Variants of a minibinder against translation initiation factor IF-3

The target is translation initiation factor IF-3: MKVRINEFITHDKIRLIGDDGAQLGIMSAREALVMAESTGLDLVEISETADPPVCRIMNYDKFRYEQSKKLQEAKKKQTVVEVKEIKFRPKTEEHDLNFKIKNIKKFLAQKNKVKVTLRFRGREIVYAQSHGTDVLAKISEAIAEDGVIVQAPHMEGRQMVMLLGPKGG

The starting binder is: PSEARRKILRTRIARIKERIEINIAMMAYTEGLIAFLEEELAKRPGSELIQQNIADGKEEYAIVAQRLARAQRKLAKDQAELAQ

Folding the sequences together gives this model.
Amino acid sequence: MKVRINEFITHDKIRLIGDDGAQLGIMSAREALVMAESTGLDLVEISETADPPVCRIMNYDKFRYEQSKKLQEAKKKQTVVEVKEIKFRPKTEEHDLNFKIKNIKKFLAQKNKVKVTLRFRGREIVYAQSHGTDVLAKISEAIAEDGVIVQAPHMEGRQMVMLLGPKGG
Amino acid sequence: PSEARRKILRTRIARIKERIEINIAMMAYTEGLIAFLEEELAKRPGSELIQQNIADGKEEYAIVAQRLARAQRKLAKDQAELAQ
Repeated sequence: MKVRINEFITHDKIRLIGDDGAQLGIMSAREALVMAESTGLDLVEISETADPPVCRIMNYDKFRYEQSKKLQEAKKKQTVVEVKEIKFRPKTEEHDLNFKIKNIKKFLAQKNKVKVTLRFRGREIVYAQSHGTDVLAKISEAIAEDGVIVQAPHMEGRQMVMLLGPKGG
Repeated sequence: PSEARRKILRTRIARIKERIEINIAMMAYTEGLIAFLEEELAKRPGSELIQQNIADGKEEYAIVAQRLARAQRKLAKDQAELAQ
């Protein structure tokens, strides 16, 4: 649902909040619109579900600008680095291991980086160095034709992490 | 126009000028983002993520352009009335 503004707000009663946050009382949407237009601002519906609905006088373009800029910056960052995460257990069954390796190959073929995470529970952490390294080495060998190691296996808290990248740079 | 009306017009004109500046800045920023994304798409031609983000950016640009044009028309109208 898009936000209703100005002439698209037609309620007989609304609760109006001013630009400065002051509560201006209950009035018709038409009366509120006149107030907003007299100062070059917009009437914006902020709560449709309230009774009466709540509207605010504001510079809607400024509001939209700040929200849009935040979203566009997030999209820019997302586009620069696409990293897929695949999680393993130290004792992953062979069938499940092969399925996840297939997915790693798919992500690398799509030119994504792949974060491989091996999570240890309880006493498994005691053997993390030897067992985790062996599992990640098997994964690395299985995808050697499809990718390269960007970050070698290392511990991050209770998990071992390796970062893979696509071949051909 | 009366002096009371002139005060109203001056306030509205100042606010509309601010809205115009905001929309111009947003269009410039969005154009820059689209240009950046198009360069990234050339490096990764099959990326559906980049393609969607370009489409979203173009849609946002069109919305802001409409709001800018609307604000420019309102500004011209209020300025003409104030000049009478």

All structures and changes in binding described here come from computation, not measurement.

1. What follows from the replacement D56E, where the binder's aspartate forms a salt bridge with target K75? Predicted affinity stays about the same, so the starting design remains the baseline. The glutamate keeps the bridge, suggesting that either acid can reach this flexible lysine.

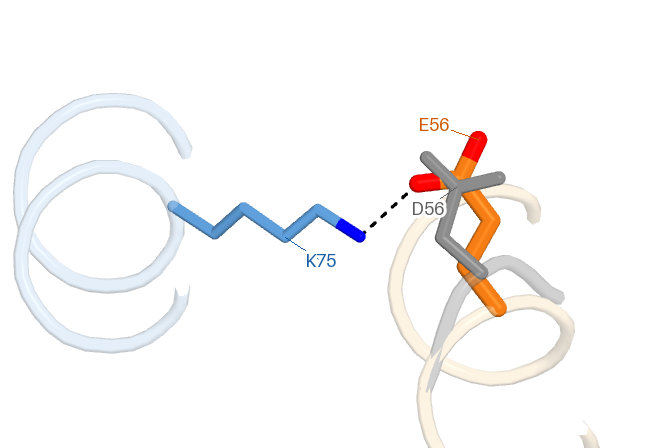
D56E is shown beside target K75, with the old side chain gray, the new one orange and the target residue blue. Here and below, any dashes link polar atoms that lie close in one sampled model; the text goes by what most predictions agree on, which may be fewer bonds.

2. In the binder's first helix, M26 rests against target Y65 and S68; how does M26H fare? The variant is predicted to bind better and becomes the baseline. Histidine keeps both neighbors, reaches target R64 and hydrogen bonds to S68, while binder E60 loses its own bond to that serine. A ring that can both pack and hydrogen bond probably suits this partly polar patch.

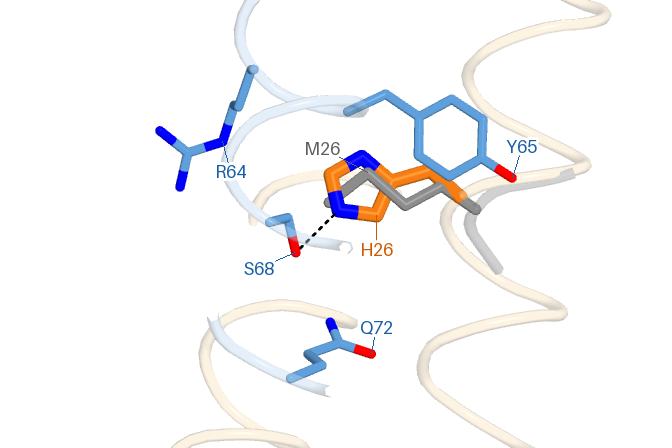
M26H is shown with target R64, Y65, S68 and Q72.

3. What does L49R do in the second helix, where the leucine touches target E82? Predicted binding hardly changes, and the baseline stands. The arginine lies against target Q78 and forms no salt bridge with E82, which may be why its charge adds nothing.

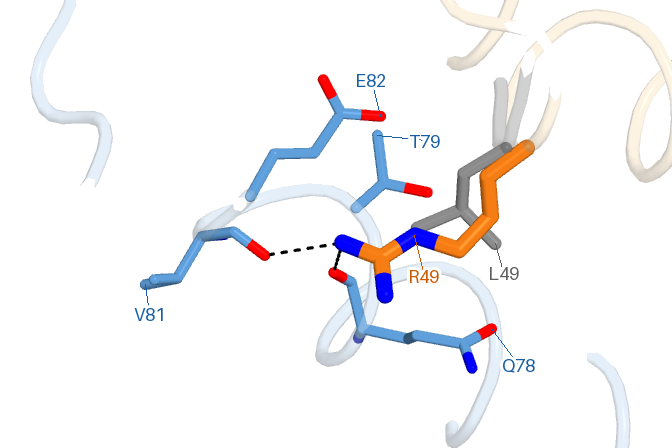
L49R appears near target Q78, T79, V81 and E82.

4. Binder E60 and R70 form salt bridges with target R64 and E7, respectively; how does E60D+R70E compare? It is predicted to bind about as well as the baseline and is not kept. The aspartate still pairs with R64 and adds a hydrogen bond to target S68, while binder E70 has no steady partner. Gains and losses may cancel, or each may matter little.

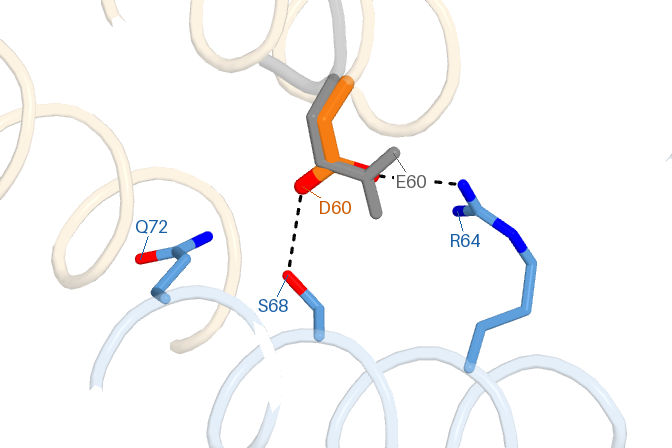
E60D is shown with target R64, S68 and Q72.

5. What happens with Y29P, which replaces a first-helix tyrosine that lies along target Y65, K69 and Q72 and hydrogen bonds to E73? Predicted affinity is roughly unchanged, and the baseline keeps Y29. Proline only grazes Q72, and binder A25 loses contact with Y65. The contacts do not explain this tolerance, especially as proline usually disturbs a helix.

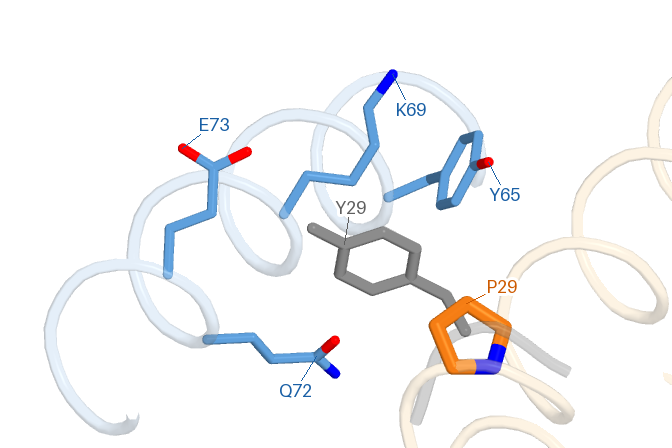
Y29P faces target Y65, K69, Q72 and E73.

6. With binder L49 still against target E82, what is the effect of L49A? The variant ranks level with the baseline in predicted binding, and leucine stays. Alanine scarcely reaches E82. Since leucine, arginine and alanine perform alike, this side chain probably contributes little.

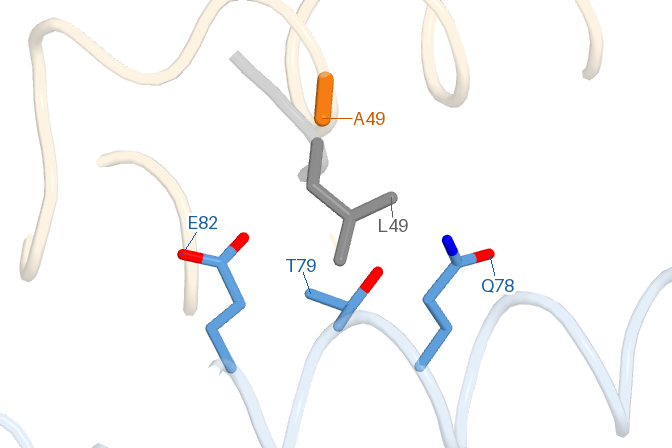
L49A appears beside target Q78, T79 and E82.

7. Binder N23 hydrogen bonds to target D61, and binder E60 pairs with target R64; what comes of N23L+E60L? There is no clear shift in predicted affinity, so neither replacement is carried forward. L23 rests against D61 without the hydrogen bond, and L60 merely brushes target S68 and Q72. The lost polar contacts seem dispensable, although one replacement could be offsetting the other.

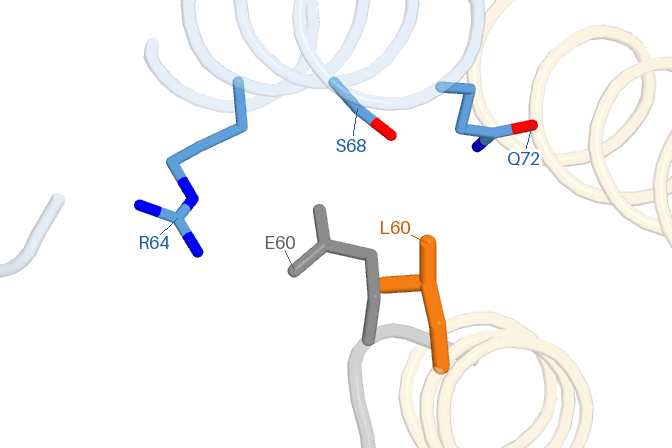
E60L is shown with target R64, S68 and Q72.

8. In the binder's loop, R44 hydrogen bonds to the backbone of target T79, touches Q110 and forms a salt bridge with E82; how does R44S fare? It is predicted to bind much as the baseline does and is set aside. Serine makes no lasting target contact. The arginine's interactions may be worth little because water competes for them.

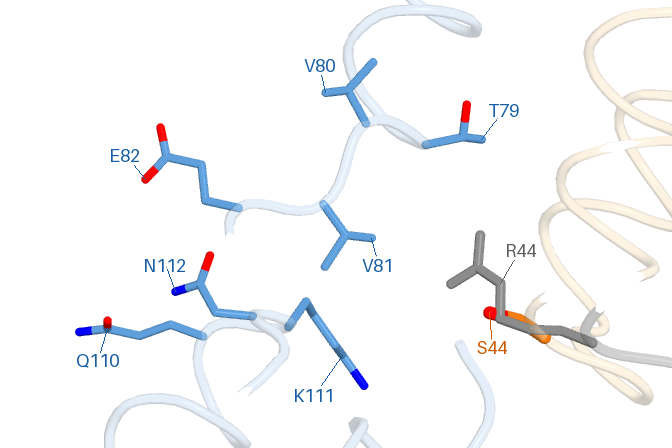
R44S is shown among target residues including T79, E82 and Q110.

9. What does R19K do, given that this first-helix arginine forms salt bridges with target D42 and D61 and hydrogen bonds to the G40 backbone? Predicted affinity increases, and K19 joins H26 in the baseline. Lysine keeps those interactions and also fits against target N59 and D61, while binder R12 gains contact with G40. The slimmer side chain may settle more closely into this acidic site while supplying the same charge.

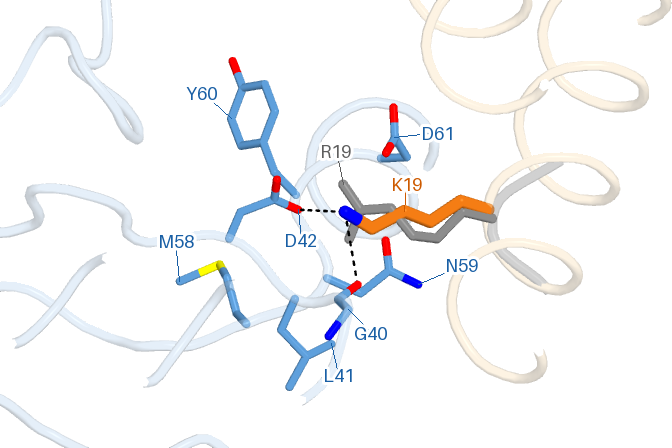
R19K is shown among target residues including G40, D42, N59 and D61.

10. Binder F36 leans on target K76; what changes with F36W? Predicted binding holds about steady, and phenylalanine is retained. Tryptophan spreads across target K76, T79 and V80, but binder K19 loses its salt bridge to target D61, and binder T30 its hydrogen bond to target Q72. The extra ring surface apparently brings no net benefit.

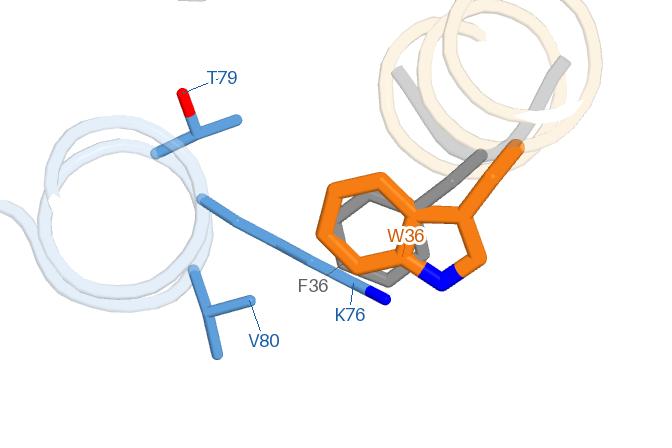
F36W lies beside target K76, T79 and V80.

11. Binder E18 just brushes target N59, while binder K19 engages target G40, D42, N59 and D61; how does E18A+K19I compare? This variant is predicted to bind more weakly, so the baseline is unchanged. A18 has no steady contact, and I19 only rests against D61, without the salt bridges or backbone hydrogen bond. Binder R15 also loses touch with G40. Removing the positive charge from an acidic site is the likeliest cause, though neither replacement is tested alone.

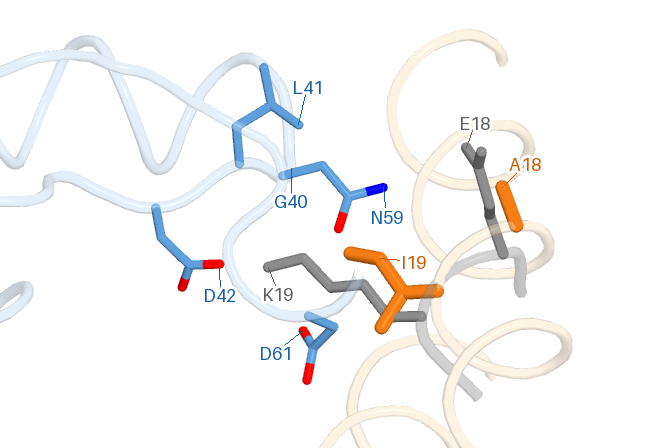
E18A+K19I is shown with target G40, L41, D42, N59 and D61.

12. What about R44N, where the binder's arginine bonds to the backbone of target T79 and pairs with E82? Predicted affinity is essentially the same, and R44 remains. Like serine, asparagine finds no steady partner, which strengthens the inference that this loop side chain matters little.

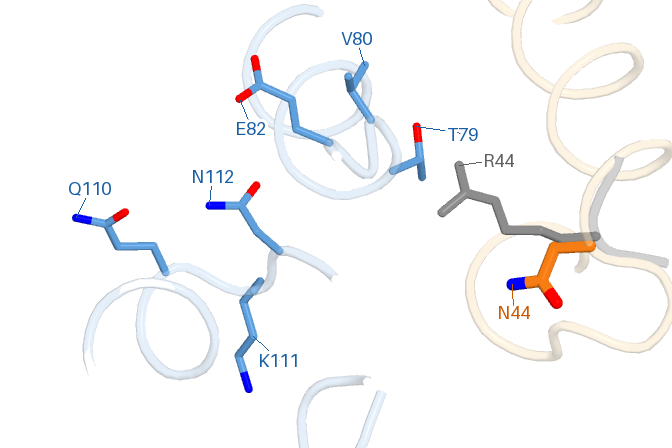
R44N appears near target residues including T79, V80 and E82.

13. In the second helix, binder R67 lies against target Y60 and forms a salt bridge with D61; what follows from R67K? The variant is predicted to bind worse and is dropped. Lysine loses both contacts and sits near the like charge of target R64. Binder K19 also loses its bond to the target's G40 backbone and its bridge to D61. Arginine's longer reach and flat, charged tip probably fit this site better.

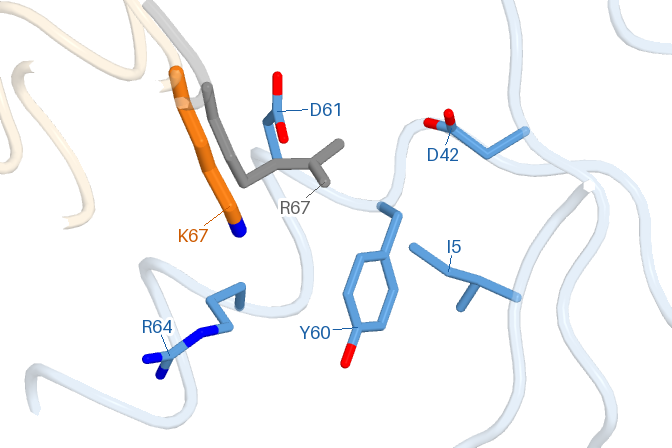
R67K is shown with target I5, D42, Y60, D61 and R64.

14. Binder R15 pairs with target D19 and touches G40 and L41, whereas binder A71 has no steady contact; what does R15N+A71N do? It is predicted to bind more tightly, and both replacements enter the baseline. N15 hydrogen bonds to the backbone of target T39 and stays against L41, while N71 only skims target D61. Binder R12 gains a bond to the target's E37 backbone, although binder K19 loses its bridge to D61. The new backbone bonds are a plausible cause, but the effects of the two replacements cannot be separated.

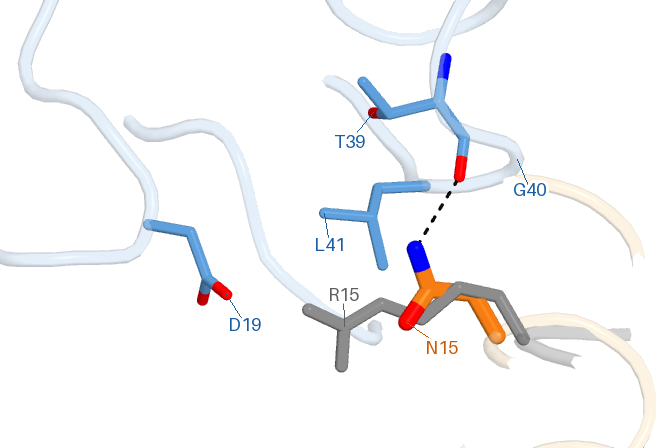
R15N is shown with target D19, T39, G40 and L41.

15. On this baseline, where binder F36 touches target K76 and V80, how does F36W fare? Predicted affinity again stays level, so F36 is kept. Tryptophan adds contact with target T79 as binder L37 loses it, suggesting that the larger ring simply takes over a neighbor's role.

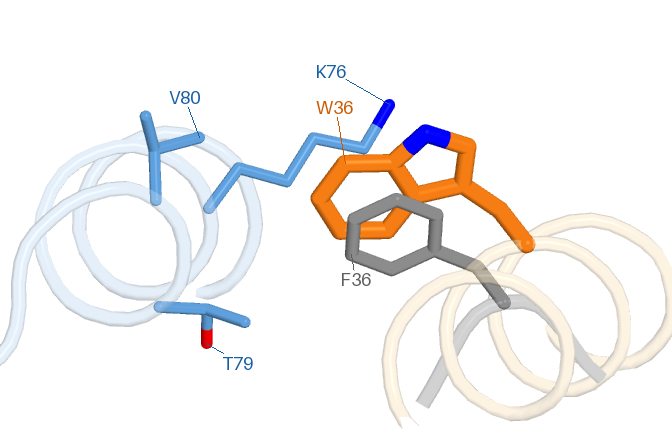
F36W is shown against target K76, T79 and V80.

The best design carries R15N+K19's replacement R19K+M26H+A71N and is predicted to bind far better than the start: PSEARRKILRTRIANIKEKIEINIAHMAYTEGLIAFLEEELAKRPGSELIQQNIADGKEEYAIVAQRLARNQRKLAKDQAELAQ

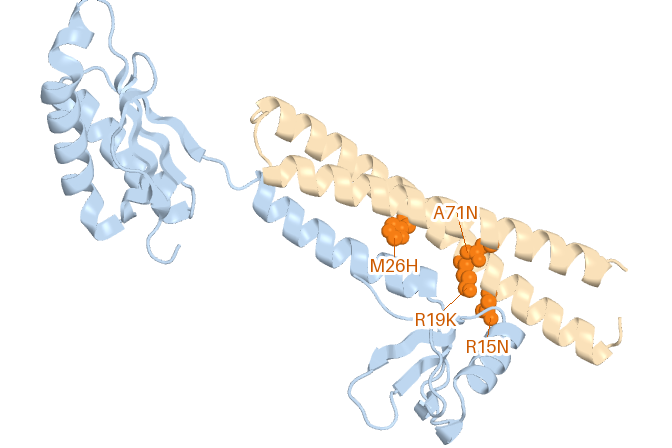
The final complex has the target in pale blue and the binder in pale orange, with side chains that differ from the start as orange spheres.

The predictions favor a binder whose first helix runs from target residues E37 to D42 along the long target helix that begins at Y60. Binder positions 19, 26 and 67 matter most clearly. Position 19 favors lysine facing target G40 and D42, whereas position 67 favors arginine against target Y60 and D61, so these basic residues are not interchangeable. Position 26 favors histidine over methionine, probably for its combined packing and hydrogen bond to target S68. Asparagine at 15, bonded to the target backbone, is favored when accompanied by asparagine at 71.

Binder positions 29, 36, 44, 49 and 56 tolerate the replacements tried, as do 23, 60 and 70 in the pairs tested, and extra bulk at 36 brings no predicted gain. The changes the predictions advise against are lysine at 67 and, judging from E18A+K19I, a hydrophobic side chain in place of the positive charge at 19.